The target was propionyl-CoA carboxylase from Bradymonadales, possibly a single domain of it.

Target sequence: MKSKSNYYVSCESEDARHYQVETLADGRYRVLTPGGEELLVDAFAPGAGQLHIVCAGQSLDAEVRADNTDFHVQLRGERHVIEVLNERQKRMAAAGIGGKKVAGPDLVSPMAGKIVAVTAQLGAAVIQGQTVVIVEAMKMENDLKAHRDGIVAAVHVQEGQLVEIGHVLVTIEDAP

Starting minibinder sequence: SDDEEDEELMKAFLKLLAKLLKYYDEVKENGGSPEEPDEVMKLMIVNLINFIEVLEKRRARRNQ

All structures and binding outcomes described here were computed predictions, and none was measured in an experiment.

## Mutant 1: L17K + I52R

L17K + I52R ranked far lower than the starting design, which remained the template. On the binder's first helix, L17 had rested against target L51 and V64, while on the second, I52 had met target L60 and L75. The mutant could not be placed reliably on the target. Burying charges against these hydrophobic strand residues was probably costly, though either substitution could have been responsible.

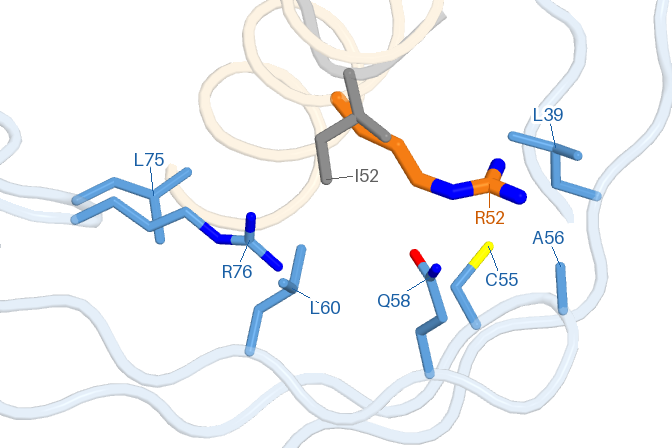
I52R is shown near target L60, L75 and R76, with the old side chain gray, the new one orange and target residues blue. The close-ups each come from a single predicted structure, whose polar contacts are dashed; the text counts only contacts that most of the models share.

## Mutant 2: Y24W + L43A

Y24W + L43A was predicted to be strongly deleterious and was discarded. Binder Y24 had lain against target A45, and binder L43 against target Y7 and M138. No dependable binding geometry emerged, so crowding by tryptophan and a gap left by alanine were both possible explanations.

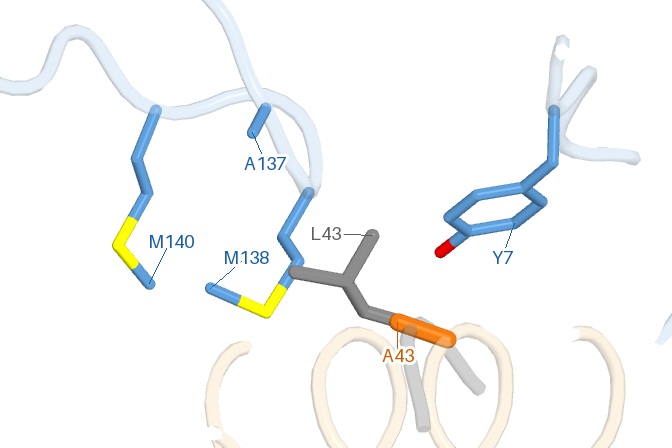
L43A is shown with target Y7, M138 and M140.

## Mutant 3: E39L + K42R

With E39L + K42R, the design was expected to be a much weaker binder, and the template stayed. Binder E39 had hydrogen-bonded to target S5. Binder K42 had bonded to target S5, T23 and the S3 backbone while lying against Y7, V21 and Y29. The mutant's position was uncertain. Leucine lacks a polar side chain, and arginine's broader tip may not have fitted where lysine's did.

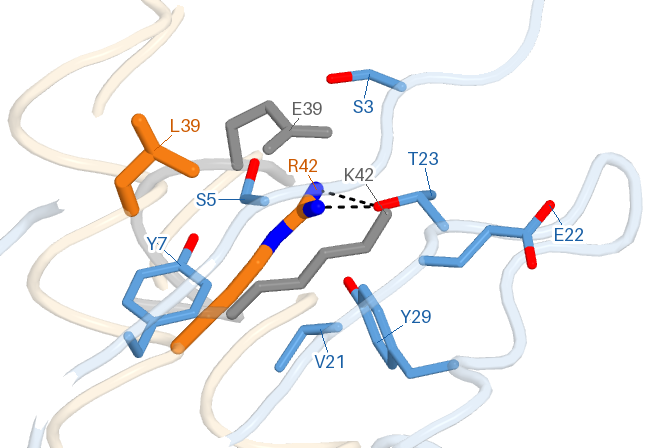
K42R and E39L are shown with target S3, S5, Y7, T23 and Y29.

## Mutant 4: K19R + L21M

K19R + L21M ranked higher and became the template. Binder K19 had only grazed the target, and R19 made no lasting contact. Binder M21 kept leucine's contacts with target G49, Q50 and L51 and also reached A62 and F71. Flexible methionine may have filled this largely hydrophobic site better, but the binder also shifted on the target, and neither substitution was tested alone.

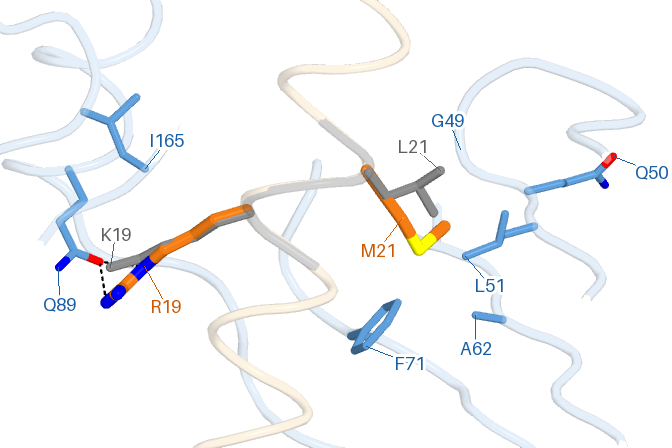
L21M and K19R are shown with target Q50, L51, A62 and F71, with the old binder laid onto the new pose.

## Mutant 5: L48Y

L48Y was predicted to be beneficial and was carried forward. On the binder's second helix, L48 had touched target I53 and L60. Tyrosine kept both and extended to target L75, suggesting that the larger ring covered more of this hydrophobic surface. Binder E53 also came to rest against target T33.

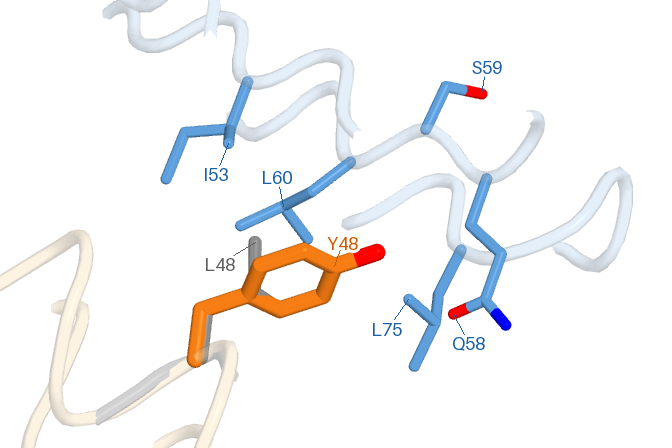
L48Y is shown with target I53, L60 and L75.

## Mutant 6: N50W

N50W ranked about level with the template and was not kept. Tryptophan preserved binder N50's packing with target V9 and Y19 but lost its hydrogen bonds to target R17 and Y19. Those bonds were apparently dispensable, or the larger ring made up for them.

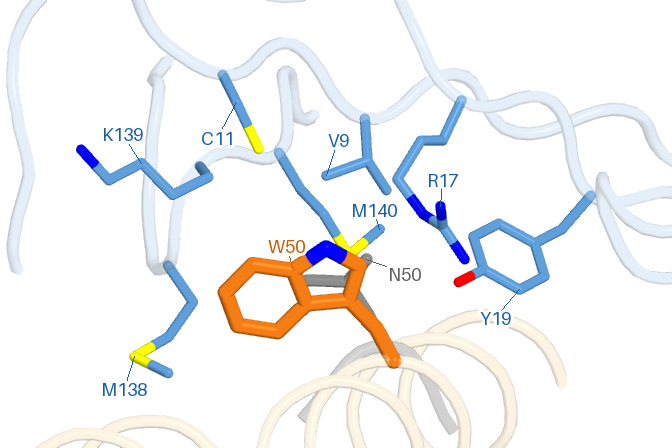
N50W is shown with target V9, R17 and Y19.

## Mutant 7: M44V + N50E

The pair M44V + N50E was predicted to be neutral, leaving the template unchanged. Binder M44 had packed against target L51, which the shorter valine hardly reached. Binder E50 still packed with target V9 and Y19, kept the hydrogen bond to Y19 and formed a salt bridge with R17. A gain and a loss may have cancelled, or both may have mattered little.

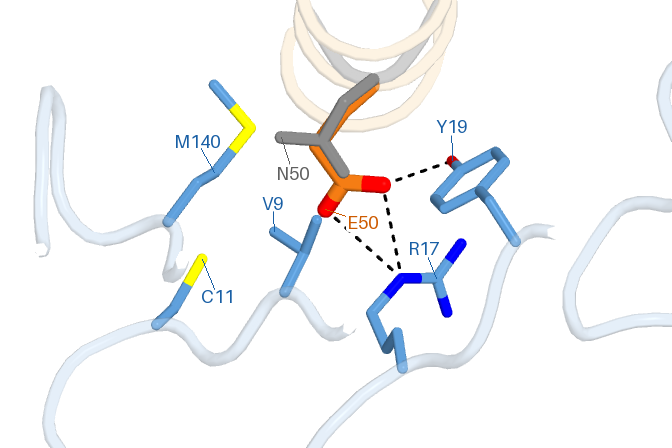
N50E is shown with target V9, R17 and Y19.

## Mutant 8: L20R + R58Y

L20R + R58Y ranked lower and was dropped. Binder L20 had brushed target P110, and arginine instead brushed A112, A137 and M138. Binder position 58 had no consistent contact as either residue. Elsewhere, binder L14 lost target F71, and binder L17 lost L51 and F71. Despite new contacts from binder A18 and Y48, this loosening of the first helix may have explained the decline.

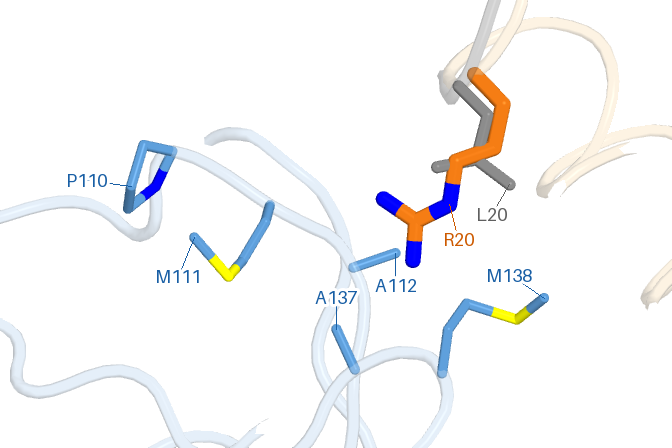
L20R is shown with target P110, A112, A137 and M138.

## Mutant 9: N30E

N30E made little difference to the ranking and was not adopted. Neither asparagine nor glutamate at this position on the binder's first helix engaged the target steadily, so the added charge had no evident partner.

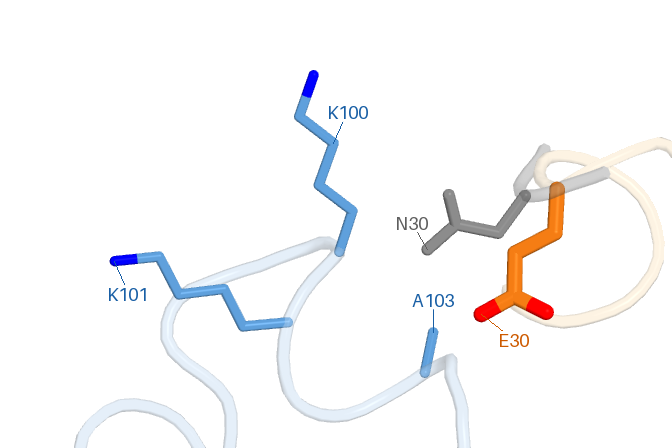
N30E is shown with target K100, K101 and A103.

## Mutant 10: Y23V + D38S

For Y23V + D38S, predicted binding was about unchanged, and the template was retained. Binder Y23 gave up its contact with target P110, and binder D38 its hydrogen bonds and packing with target T23 and Y29. A salt bridge appeared between binder R58 and target E12. It may have compensated, or the lost contacts may have contributed little.

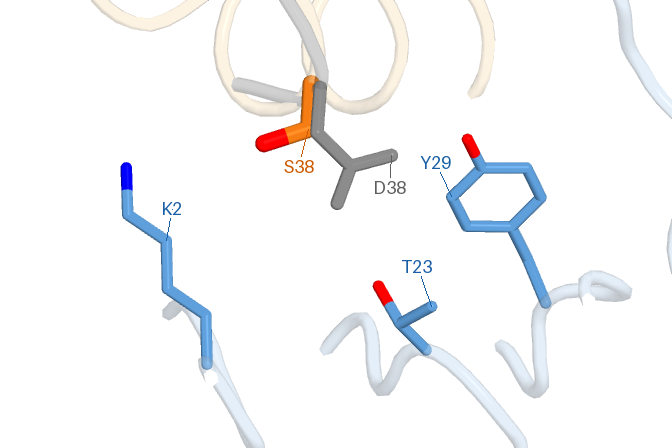
D38S is shown with target K2, T23 and Y29.

## Mutant 11: K57F

K57F was predicted to be neutral and was set aside. Binder K57 had sat close to target R17, which is also positive. Phenylalanine removed that pairing but found no stable contact, suggesting that the repulsion had been mild.

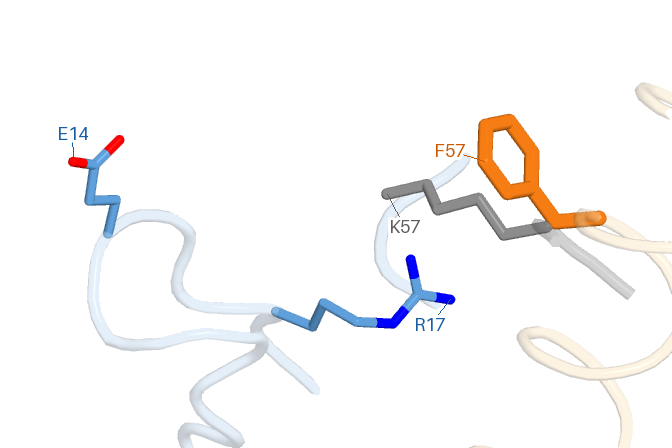
K57F is shown with target E14 and R17.

## Mutant 12: P37V + V54T

P37V + V54T was expected to give a stronger binder and became the new template. Binder position 37 had no regular target contact before or after. Binder V54 had only skimmed target C11, whereas threonine, similar in size but bearing a hydroxyl, hydrogen-bonded to target R17. Binder E53 meanwhile lost its salt bridge to that arginine. The gain could have come from the new bond, from removing proline from the second helix, or from both.

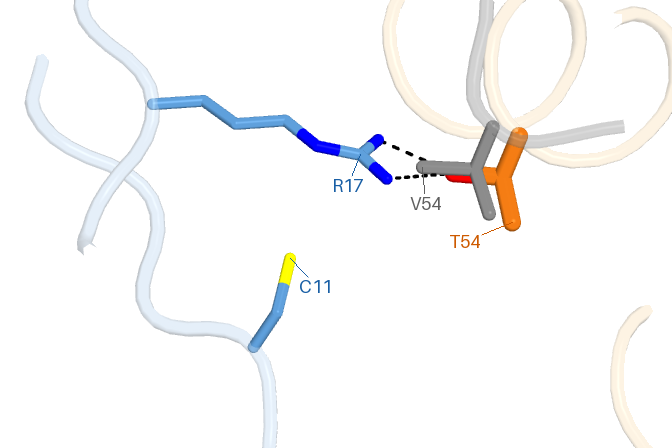
V54T is shown with target C11 and R17.

## Mutant 13: D25E + Y48L

D25E + Y48L ranked below the template and was not carried forward. Like aspartate, binder E25 lay against target A48 and bonded to the G49 backbone. Returning binder position 48 to leucine kept target I53 and L60 but lost L75, and binder E53 left target T33. This mirrored mutant 5, making the loss of tyrosine the likelier cause.

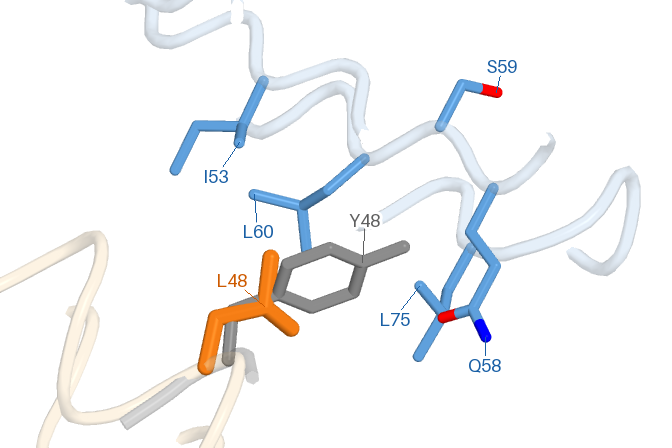
Y48L is shown with target I53, L60 and L75.

## Mutant 14: E39D + I49V

Shortening two side chains with E39D + I49V left the ranking about the same, so the template stood. Binder E39 had hydrogen-bonded to target S5 and Y7, which aspartate scarcely reached. Binder V49 kept isoleucine's contact with target L39 and exchanged V31 for Y19. The hydrogen bonds seemed nonessential, and valine apparently still suited the hydrophobic site.

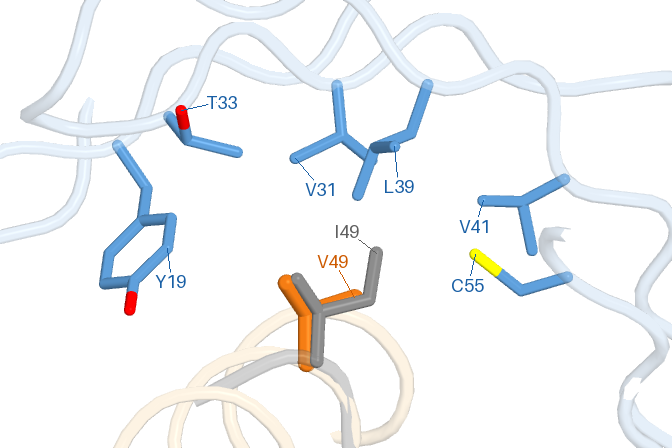
I49V is shown with target Y19, V31 and L39.

## Mutant 15: L17N + A18G

L17N + A18G was predicted to be highly deleterious and was rejected. Binder L17 had nestled among target L51, L60 and F71, with binder A18 also touching F71. The prediction no longer settled on a credible complex. Asparagine probably suited this nonpolar patch poorly, while glycine removed a methyl group and may have destabilized the helix.

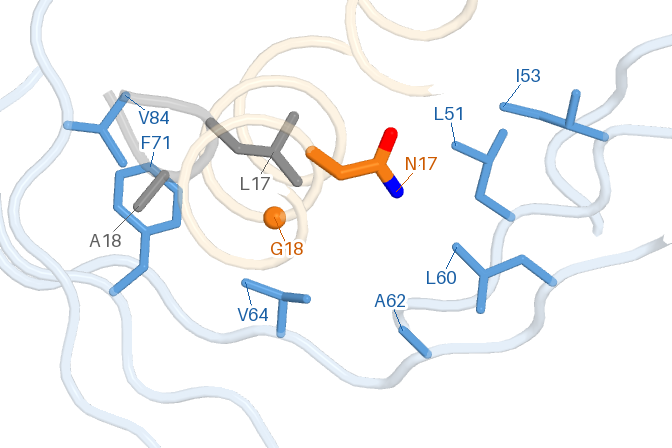
L17N and A18G are shown with target L51, L60 and F71.

## Mutant 16: L17Q + E35P

The L17Q + E35P mutant was expected to be a weaker binder and did not replace the template. Binder Q17 still reached target L60 and F71 but lost L51. Binder P35 lost glutamate's faint contact with target M1, and binder R19 came near the similarly charged target K90. A polar residue at position 17 was again a plausible cause, although proline could have contributed.

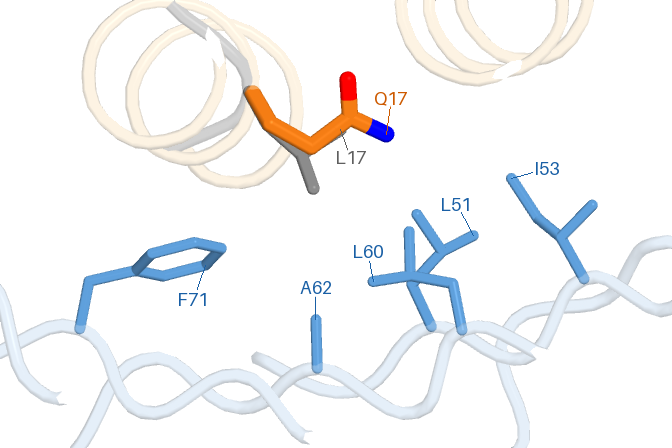
L17Q is shown with target L51, L60 and F71.

## Mutant 17: L20R + K42L

L20R + K42L ranked far below the template, which was kept, and no trustworthy placement was found. Binder L20 had lacked a steady contact in this template, while leucine at 42 could not reproduce lysine's hydrogen bonds to target S3, S5 and T23. L20R had accompanied a smaller decline in mutant 8, pointing toward K42L without isolating it.

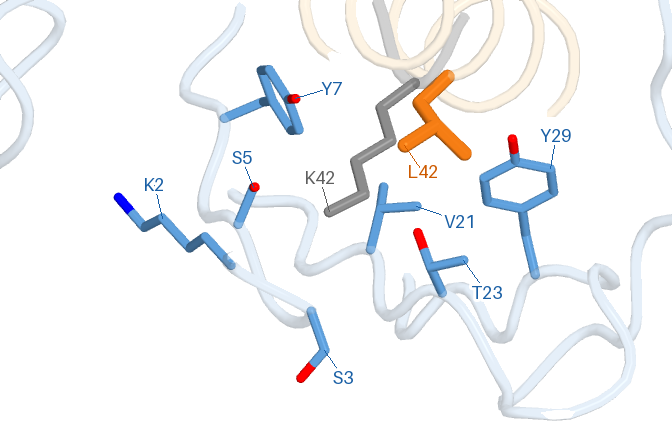
K42L is shown with target S3, S5, Y7, T23 and Y29, with the mutant laid onto the earlier design's pose.

## Mutant 18: E53Y

E53Y was predicted to be neutral and was not retained. Binder E53 had touched target T33 while lying near the negative target E37. Tyrosine removed that charge and leaned against target R17 instead, an apparently even trade.

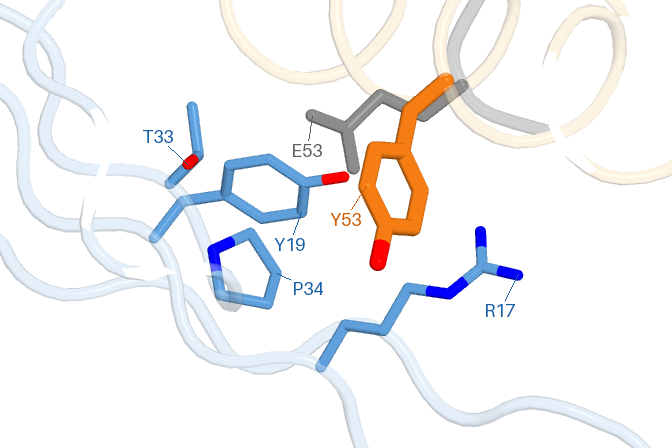
E53Y is shown with target R17, Y19 and T33.

## The final design and the target's preferences

The best design was mutant 12, carrying K19R + L21M + P37V + L48Y + V54T. It ranked far higher than the start, and its interface was predicted with confidence.

Final sequence: SDDEEDEELMKAFLKLLARLMKYYDEVKENGGSPEEVDEVMKLMIVNYINFIETLEKRRARRNQ

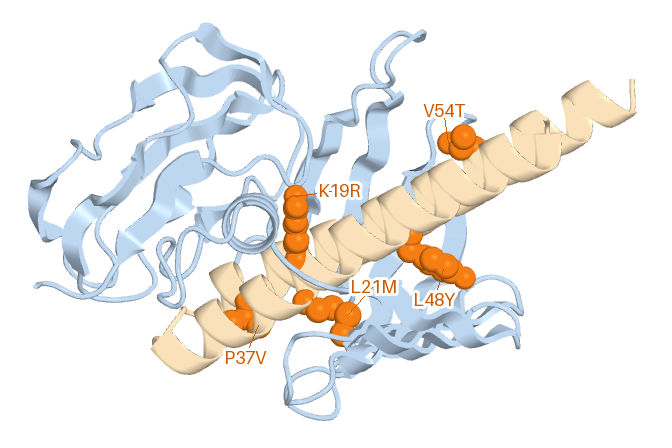
The whole final complex is shown with the target pale blue, the binder pale orange and side chains that differ from the start as orange spheres.

The predictions favored hydrophobic coverage of the target's strands. On the binder's first helix, this meant L14, L17, A18 and M21 around target F71, with L17 and M21 also meeting L51. On the second, M41, I45 and V46 lay across target Y7, Y19, Y29 and A43. The clearest single gain was tyrosine at binder 48, spanning target I53, L60 and L75.

Among polar contacts, the predictions favored keeping binder K42, bonded to target S3, S5 and T23, and probably a small hydroxyl side chain at binder 54 for target R17. Binder positions 30, 50, 53 and 57 tolerated single substitutions without predicted gain.

The predictions argued against polar or charged residues at binder 17, replacing K42, and shrinking Y48 to leucine. Arginine at binder 20 or 52, glycine at 18, and Y24W + L43A were also suspect. All these warnings came from paired substitutions, and only the preference at 48 was also tested alone.